Interviewer: The target is a WD40 repeat domain-containing protein from Actinomycetes, possibly just one domain of it: MTSVAISPDGTWLASASYDGTARLWSPDGTQLATLTGHTDSVSSVAISPDSTWLATTSRDRTVRLWSPDGTQLATLTGHTGSVWSVAISPDSTWLATTSHDGVVHLWETATREHVTALKLDSELRDLKWFPSGNALAVGGSSGLYLLDLRTE

The starting minibinder is: MSKRRKIYKSEETIILKKKNGERLIIKITKFTDDPDLVSLDKIEYFIPDNIKNGAIVEEIIDEKGKVLAQ

Predicted structure:
Amino acid sequence: MTSVAISPDGTWLASASYDGTARLWSPDGTQLATLTGHTDSVSSVAISPDSTWLATTSRDRTVRLWSPDGTQLATLTGHTGSVWSVAISPDSTWLATTSHDGVVHLWETATREHVTALKLDSELRDLKWFPSGNALAVGGSSGLYLLDLRTE
Amino acid sequence: MSKRRKIYKSEETIILKKKNGERLIIKITKFTDDPDLVSLDKIEYFIPDNIKNGAIVEEIIDEKGKVLAQ
Repeated sequence: MTSVAISPDGTWLASASYDGTARLWSPDGTQLATLTGHTDSVSSVAISPDSTWLATTSRDRTVRLWSPDGTQLATLTGHTGSVWSVAISPDSTWLATTSHDGVVHLWETATREHVTALKLDSELRDLKWFPSGNALAVGGSSGLYLLDLRTE
Repeated sequence: MSKRRKIYKSEETIILKKKNGERLIIKITKFTDDPDLVSLDKIEYFIPDNIKNGAIVEEIIDEKGKVLAQ
């Protein structure tokens, strides 16, 4: 296992695996599903704030979206390197991903469209949304980046 | 107690125009304890080739309000 997420409603969990699968669990440890489709290690998992879908990232350079019943909803492409981390904004508007090559990708969840990519001057590992959903923190080898997002 | 370290900061704002006409404003703030690493001038902005209907970069603005690109 490389990453674990707990659904915000507390009723299920997701885990990533080096074997190219993610797995869904009930809190009592019963396996509910195996998510197959990635062609290399799954690096990270994130569960939507309303607990109704999840994202997985992989060294296969894709992000995949899934329902908790195990159905794949989408494959997001655009990373040119292994995708390391994923975070879903608290209001579910944004999905943000990092790659090992220093790129942050921003996606709109409703349309599943890639909005932009920012190549930062750091190696990146992790990202977190602020509780407001309007800002994203990204940790890099040369510093901390805050990305404040506003729509007009 | 350890000596308090100075933290350096820089800012840059990009303005993206989404295909529905809505604008997304992203303010990027970098914090570091190394003054040689504080610059944001090496950040690249791009739309991957396989998503041609995504947002375009409309403006890039430095922390003083100067337009760097349009």

Designer: Every structure and outcome here is computed, from predictions assessed at the binding interface, and none is measured.

Interviewer: What does I28T+I43P+F46M do to the binder?

Designer: The mutant performs about like its parent, the starting design, in silico. Binder position 28 gives up packing against target L147, and position 43 loses target L120. The backbone hydrogen bonding at 46 moves from target A117 to L118 and K119, while binder I26 gains contact with L118. Gains and losses may cancel, and the parent stays.

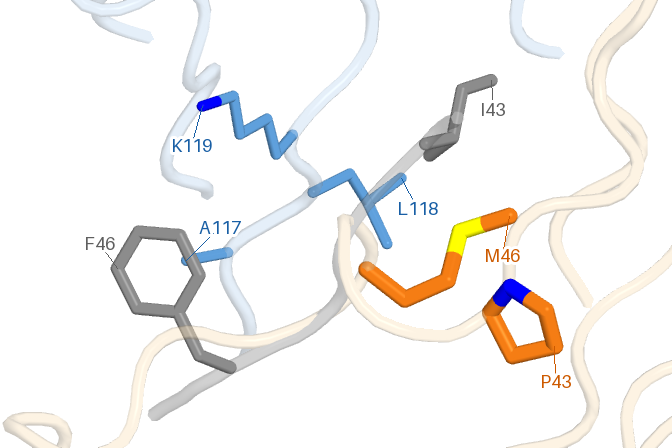
F46M and I43P near target A117, L118 and K119, with the old binder overlaid on the new pose, old side chains gray, new ones orange and target residues blue. In every panel, a dashed line is a polar contact in that particular model; the discussion ignores those that don't recur across predictions.

Interviewer: And F46I alone?

Designer: Predicted binding is essentially unchanged. Isoleucine keeps both the backbone hydrogen bond and the packing with target A117, so the aromatic ring seems dispensable.

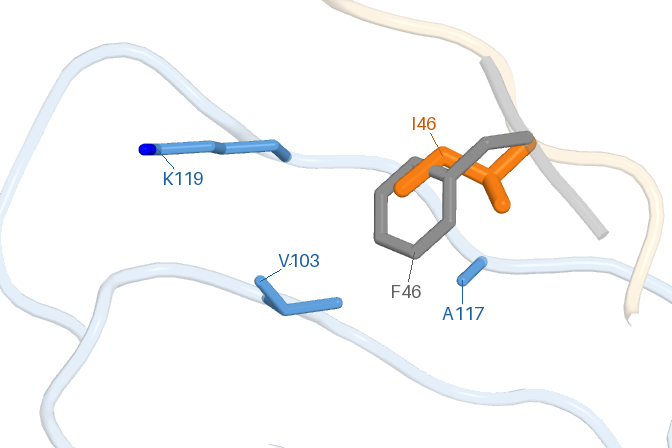
F46I beside target V103, A117 and K119.

Interviewer: What about reversing a charge with E22K?

Designer: The modelled interface holds level. Binder E22 lies near the like-charged target E108 and rests against T151. Lysine removes that pairing of negative charges but loses T151 and only grazes target E152, which may leave no net benefit.

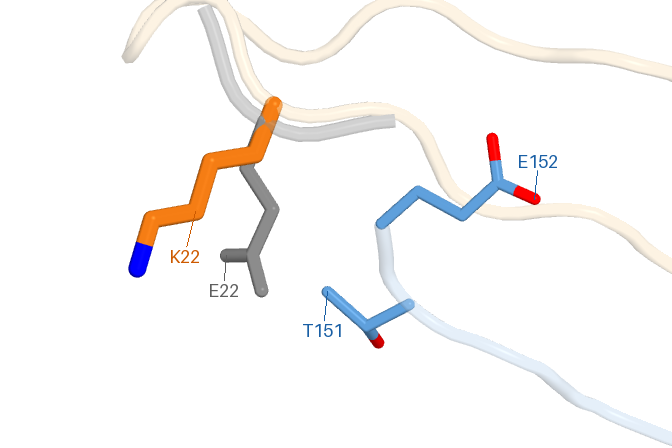
E22K near target T151 and E152.

Interviewer: How does L24M+K27I+L37M fare?

Designer: It is about as likely to bind as the parent, by the model. Binder M24 keeps leucine's contacts with target W94 and L149 and adds L106. I27 stops packing against target D148 but retains their backbone hydrogen bond, and M37 still meets target S142. Flexible, nonpolar methionine appears to be a workable substitute for leucine here.

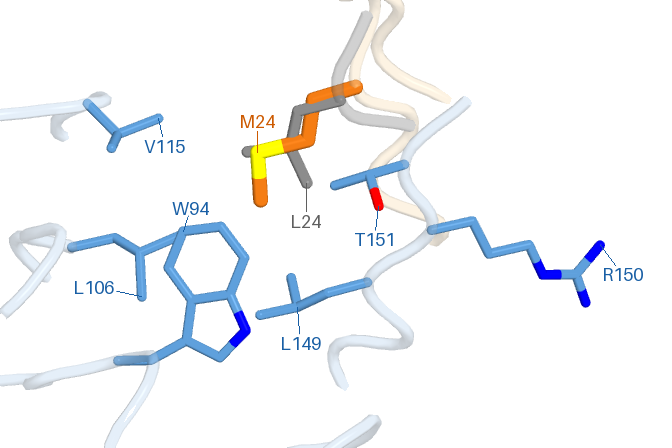
L24M among target W94, L106, V115, L149, R150 and T151.

Interviewer: What happens with L24Y?

Designer: It makes no real difference in silico. Tyrosine retains target W94, reaches E108, V115 and T151, and hydrogen bonds to E108 and E113. However, it leaves L149, and binder I26 loses target L147. The polar gains may only repay the lost hydrophobic packing.

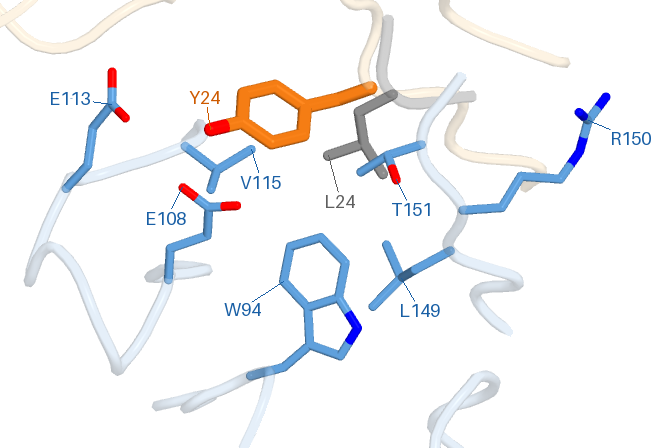
L24Y with target W94, E108, E113, V115, L149, R150 and T151.

Interviewer: And P48S, in the binder's helix?

Designer: That edit is predicted to strengthen binding, and the mutant becomes the parent. The contacts don't explain it: proline touches target H114, serine has no consistent partner, and binder K30 loses its salt bridge to target D121. Proline restricts the backbone and lacks an amide hydrogen, so replacing it may let this segment settle more comfortably.

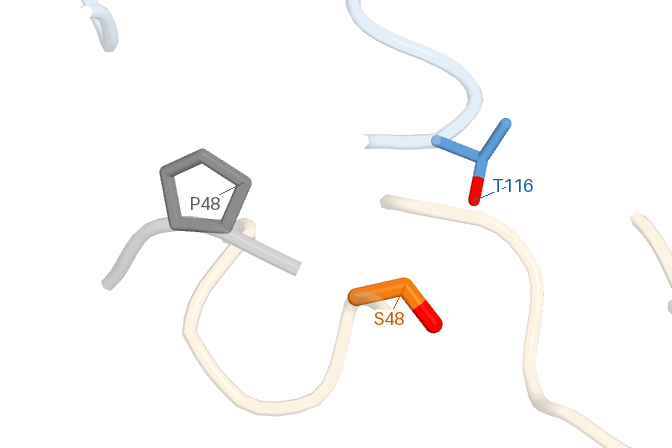
P48S near target T116, with the old binder superimposed on the new pose.

Interviewer: What comes of L24K+I28Q+L37Y?

Designer: The modelled interface deteriorates, and the pose shifts. Binder K24 forms a salt bridge with target E108 and a hydrogen bond with T151, but abandons W94 and L149. Q28 loses its packing against target L147, as does binder I26. Y37 leaves target S142, and binder K30 loses its hydrogen bond there. Putting polar groups on a hydrophobic patch could be costly, but no one edit can be blamed.

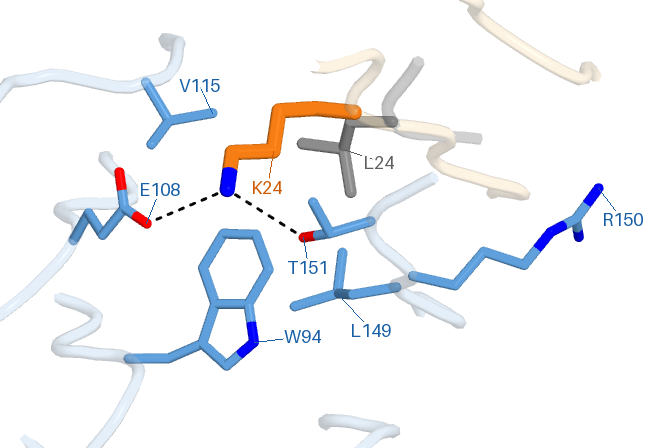
L24K with target W94, E108, V115, L149, R150 and T151.

Interviewer: Does D49S change anything?

Designer: Predicted binding stays about the same. Neither aspartate nor serine at this binder helix position makes lasting contact with the target, so dropping the charge seems to matter little in this parent.

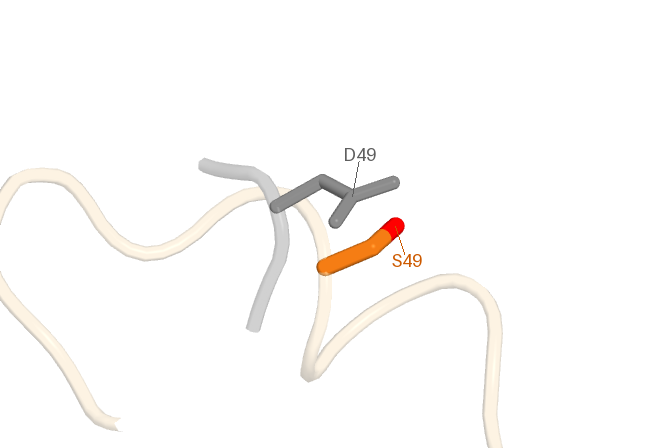
D49S, with no target residue close enough to draw.

Interviewer: What about I43E?

Designer: The mutant is on a par with the parent in silico. Binder I43 lies against target L120, whereas glutamate has no regular partner, and binder F46 also loses target K119. Those contacts apparently contribute little.

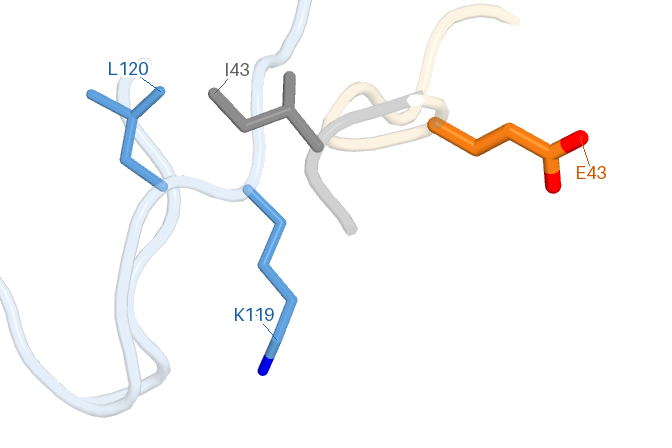
I43E near target K119 and L120.

Interviewer: How does L24M+K30R+A55L do?

Designer: It is a poorer predicted binder. Binder M24 keeps target W94 and L149. R30 still lies against target Y145 but loses lysine's hydrogen bonds to S142 and Y145, despite having the same charge. In a binder loop, L55 touches target E113, while alanine's backbone hydrogen bond to V115 disappears. Since L24M was tolerated in an earlier combination, the lost hydrogen bonds are the likelier cause.

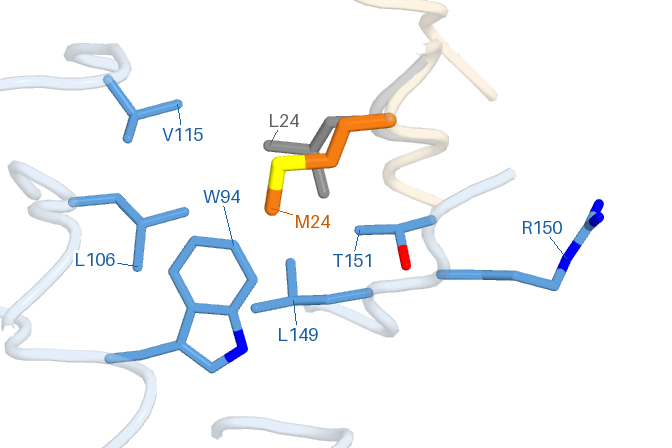
L24M beside target W94, L106, V115, L149, R150 and T151.

Interviewer: And K64N?

Designer: The model sees no meaningful change. This binder loop position does not engage the target as either lysine or asparagine, so the parent is kept.

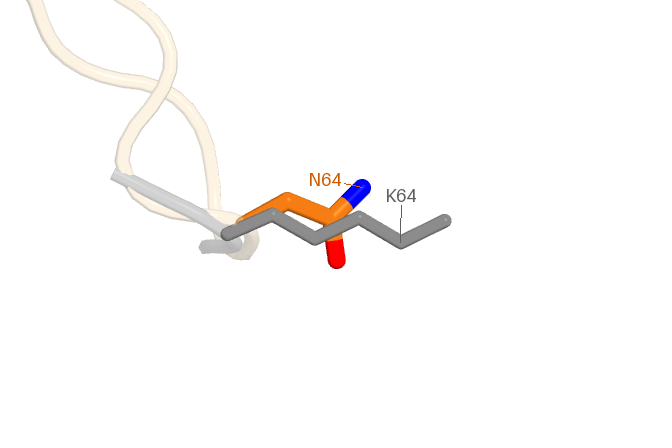
K64N, with no target residue near enough to show.

Interviewer: What does I43E+I47L+D49S give?

Designer: It outperforms the parent in silico, and all three edits carry forward. Binder E43 gives up target L120, and L47 loses isoleucine's faint contact with target T116 and A117. But S49 now makes a backbone hydrogen bond with target A117, binder S48 hydrogen bonds to the backbone of A117 and K119, and binder Y45 picks up L120. The segment seems to reseat along that target strand. I43E and D49S were each neutral alone, so the gain may come from I47L or from the combination.

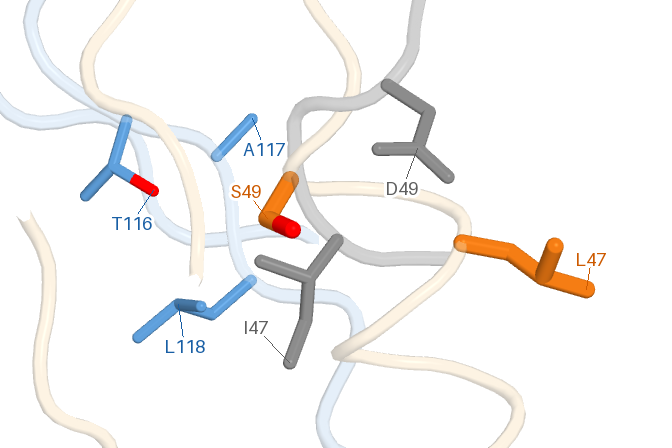
D49S and I47L by target T116, A117 and L118, with the old binder overlaid on the new pose.

Interviewer: What about R23L+K30E+E44S?

Designer: This mutant is far less likely to bind, by the model. Binder L23 preserves the backbone hydrogen bond to target E152. E30 still touches target Y145 but loses the hydrogen bonds to it and S142, and S44 only brushes target K119, which glutamate lay against. Binder I28 and L40 also lose target L120 and Y145, respectively. The charge reversal at 30 is a plausible contributor, though it is not isolated.

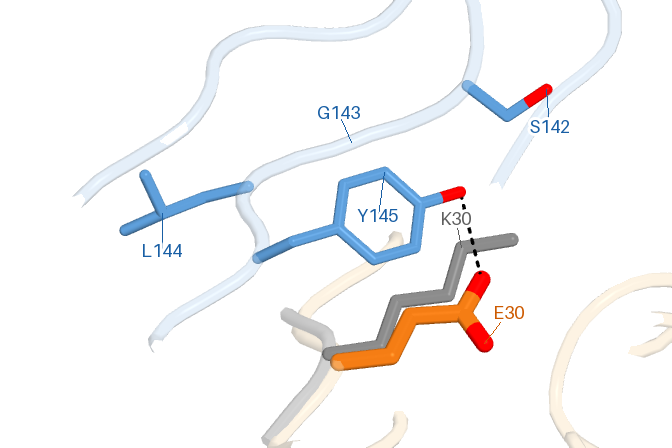
K30E facing target S142, G143, L144 and Y145.

Interviewer: And I26V+L37E+S48D?

Designer: The modelled interface deteriorates sharply. Binder V26 retains target L147 and L149, and E37 still meets S142. D48 loses serine's hydrogen bonds to the backbone of target A117 and K119, and binder S49 loses its bond to A117 too. Unlike a hydroxyl, a charged carboxylate cannot donate a hydrogen bond, which may undo this network. The other edits could share the blame, as binder L24 also loses target L149.

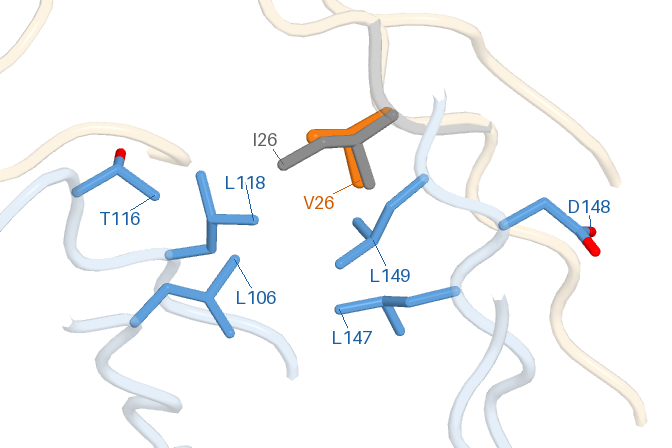
I26V among target L106, T116, L118, L147, D148 and L149.

Interviewer: How does L37F compare?

Designer: It underperforms in silico. Both side chains rest against target S142 from a binder loop, so the contacts offer no explanation. A rigid ring may fit less well than leucine or methionine, which would agree with L37Y appearing in a poorer mutant.

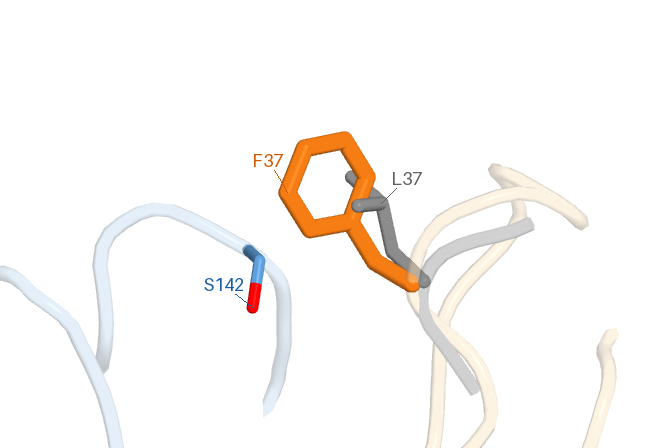
L37F next to target S142.

Interviewer: What is the result of T29K+K30M+G54H?

Designer: Together they are predicted to weaken binding. Binder K29 keeps the backbone hydrogen bond with target L146. H54 adds packing and hydrogen bonds with target H114 and V115, which glycine hardly reached. But M30 loses the hydrogen bonds to target S142 and Y145, while binder L24 and K27 lose packing against target L149 and D148. Those losses seem to outweigh the additions.

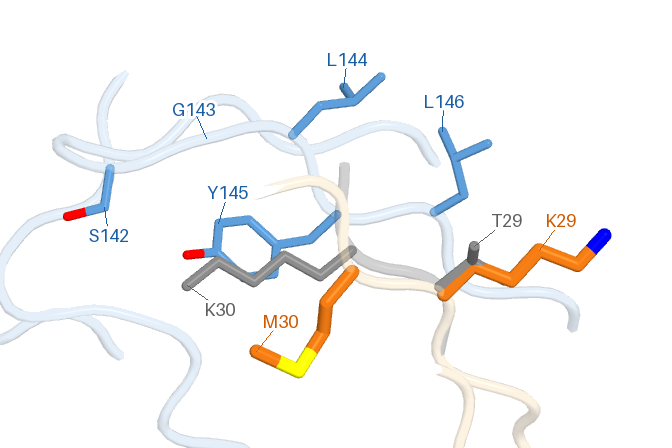
K30M and T29K along target S142, G143, L144, Y145 and L146.

Interviewer: And K30M by itself?

Designer: It is less likely to bind than the parent, by the model. Methionine lies against target S142 and Y145 as lysine does, but hydrogen bonds to neither, and binder L40 loses Y145. With the edit isolated, lysine's amino group looks important. Arginine and glutamate lose the same bonds, so the geometry probably matters as well as the charge.

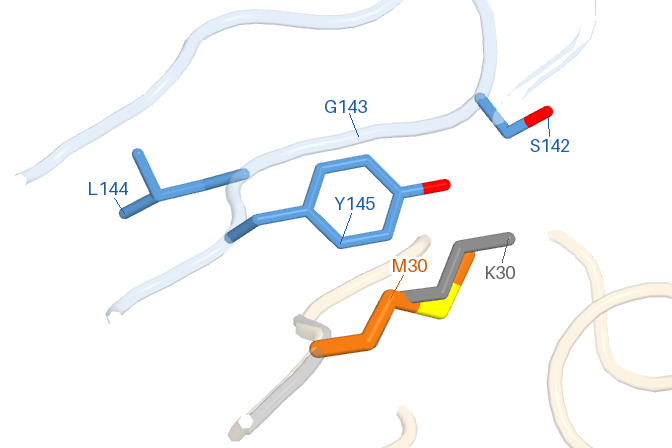
K30M beside target S142, G143, L144 and Y145.

Interviewer: What does I25A+I26L+L40P do?

Designer: It makes a much poorer predicted binder. Binder A25 keeps its backbone hydrogen bond to target R150 and its contacts with R150 and E152. L26 retains target L149 but trades L147 for L118, and P40 loses target Y145. Binder S48 also loses its bond to target A117. Beta-branched isoleucines favor strands, so replacing both may loosen this one, while proline may distort the loop. Their shares cannot be separated.

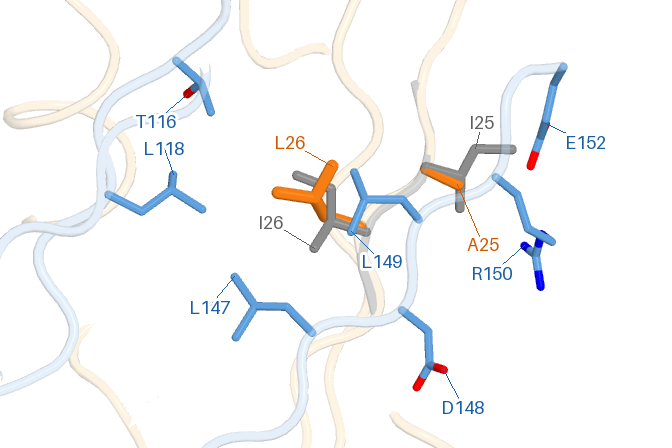
I26L and I25A with target T116, L118, L147, D148, L149, R150 and E152.

Interviewer: Which design is best overall?

Designer: The one carrying P48S and then I43E+I47L+D49S. It far outperforms the starting design in silico, and its interface is confidently predicted.

Its sequence is: MSKRRKIYKSEETIILKKKNGERLIIKITKFTDDPDLVSLDKEEYFLSSNIKNGAIVEEIIDEKGKVLAQ

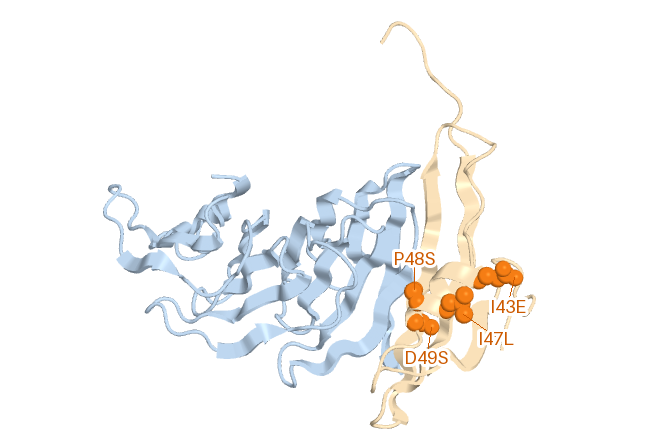
The whole final complex, with the target pale blue, the binder pale orange and side chains that differ from the start as orange spheres.

Interviewer: So what does this target want from a binder?

Designer: The predictions favor a binder strand paired with the target's last strand, with backbone hydrogen bonds from binder 23, 25, 27, 29 and 31 to target E152, R150, D148, L146 and L144. Along it, they favor largely hydrophobic side chains: L24 against target W94 and L149, with methionine or tyrosine tolerated, I26 against L147 and L149, and F31 against L144 and L146. Binder 30 does best as lysine, hydrogen bonding to target S142 and Y145, with leucines at binder 37 and 40 beside those same residues.

Along target A117 to L120, the model favors binder Y45 on the leucines and small serines at 48 and 49 bonding to the backbone, in the company of E43 and L47. Binder 22, 46 and 64 accept the substitutions tried.

The predictions argue against proline at 48, an aromatic ring at 37 and replacing K30. Less certainly, since these edits come only in combinations, they disfavor aspartate at 48, lysine at 24, proline at 40 and replacing both isoleucines at 25 and 26.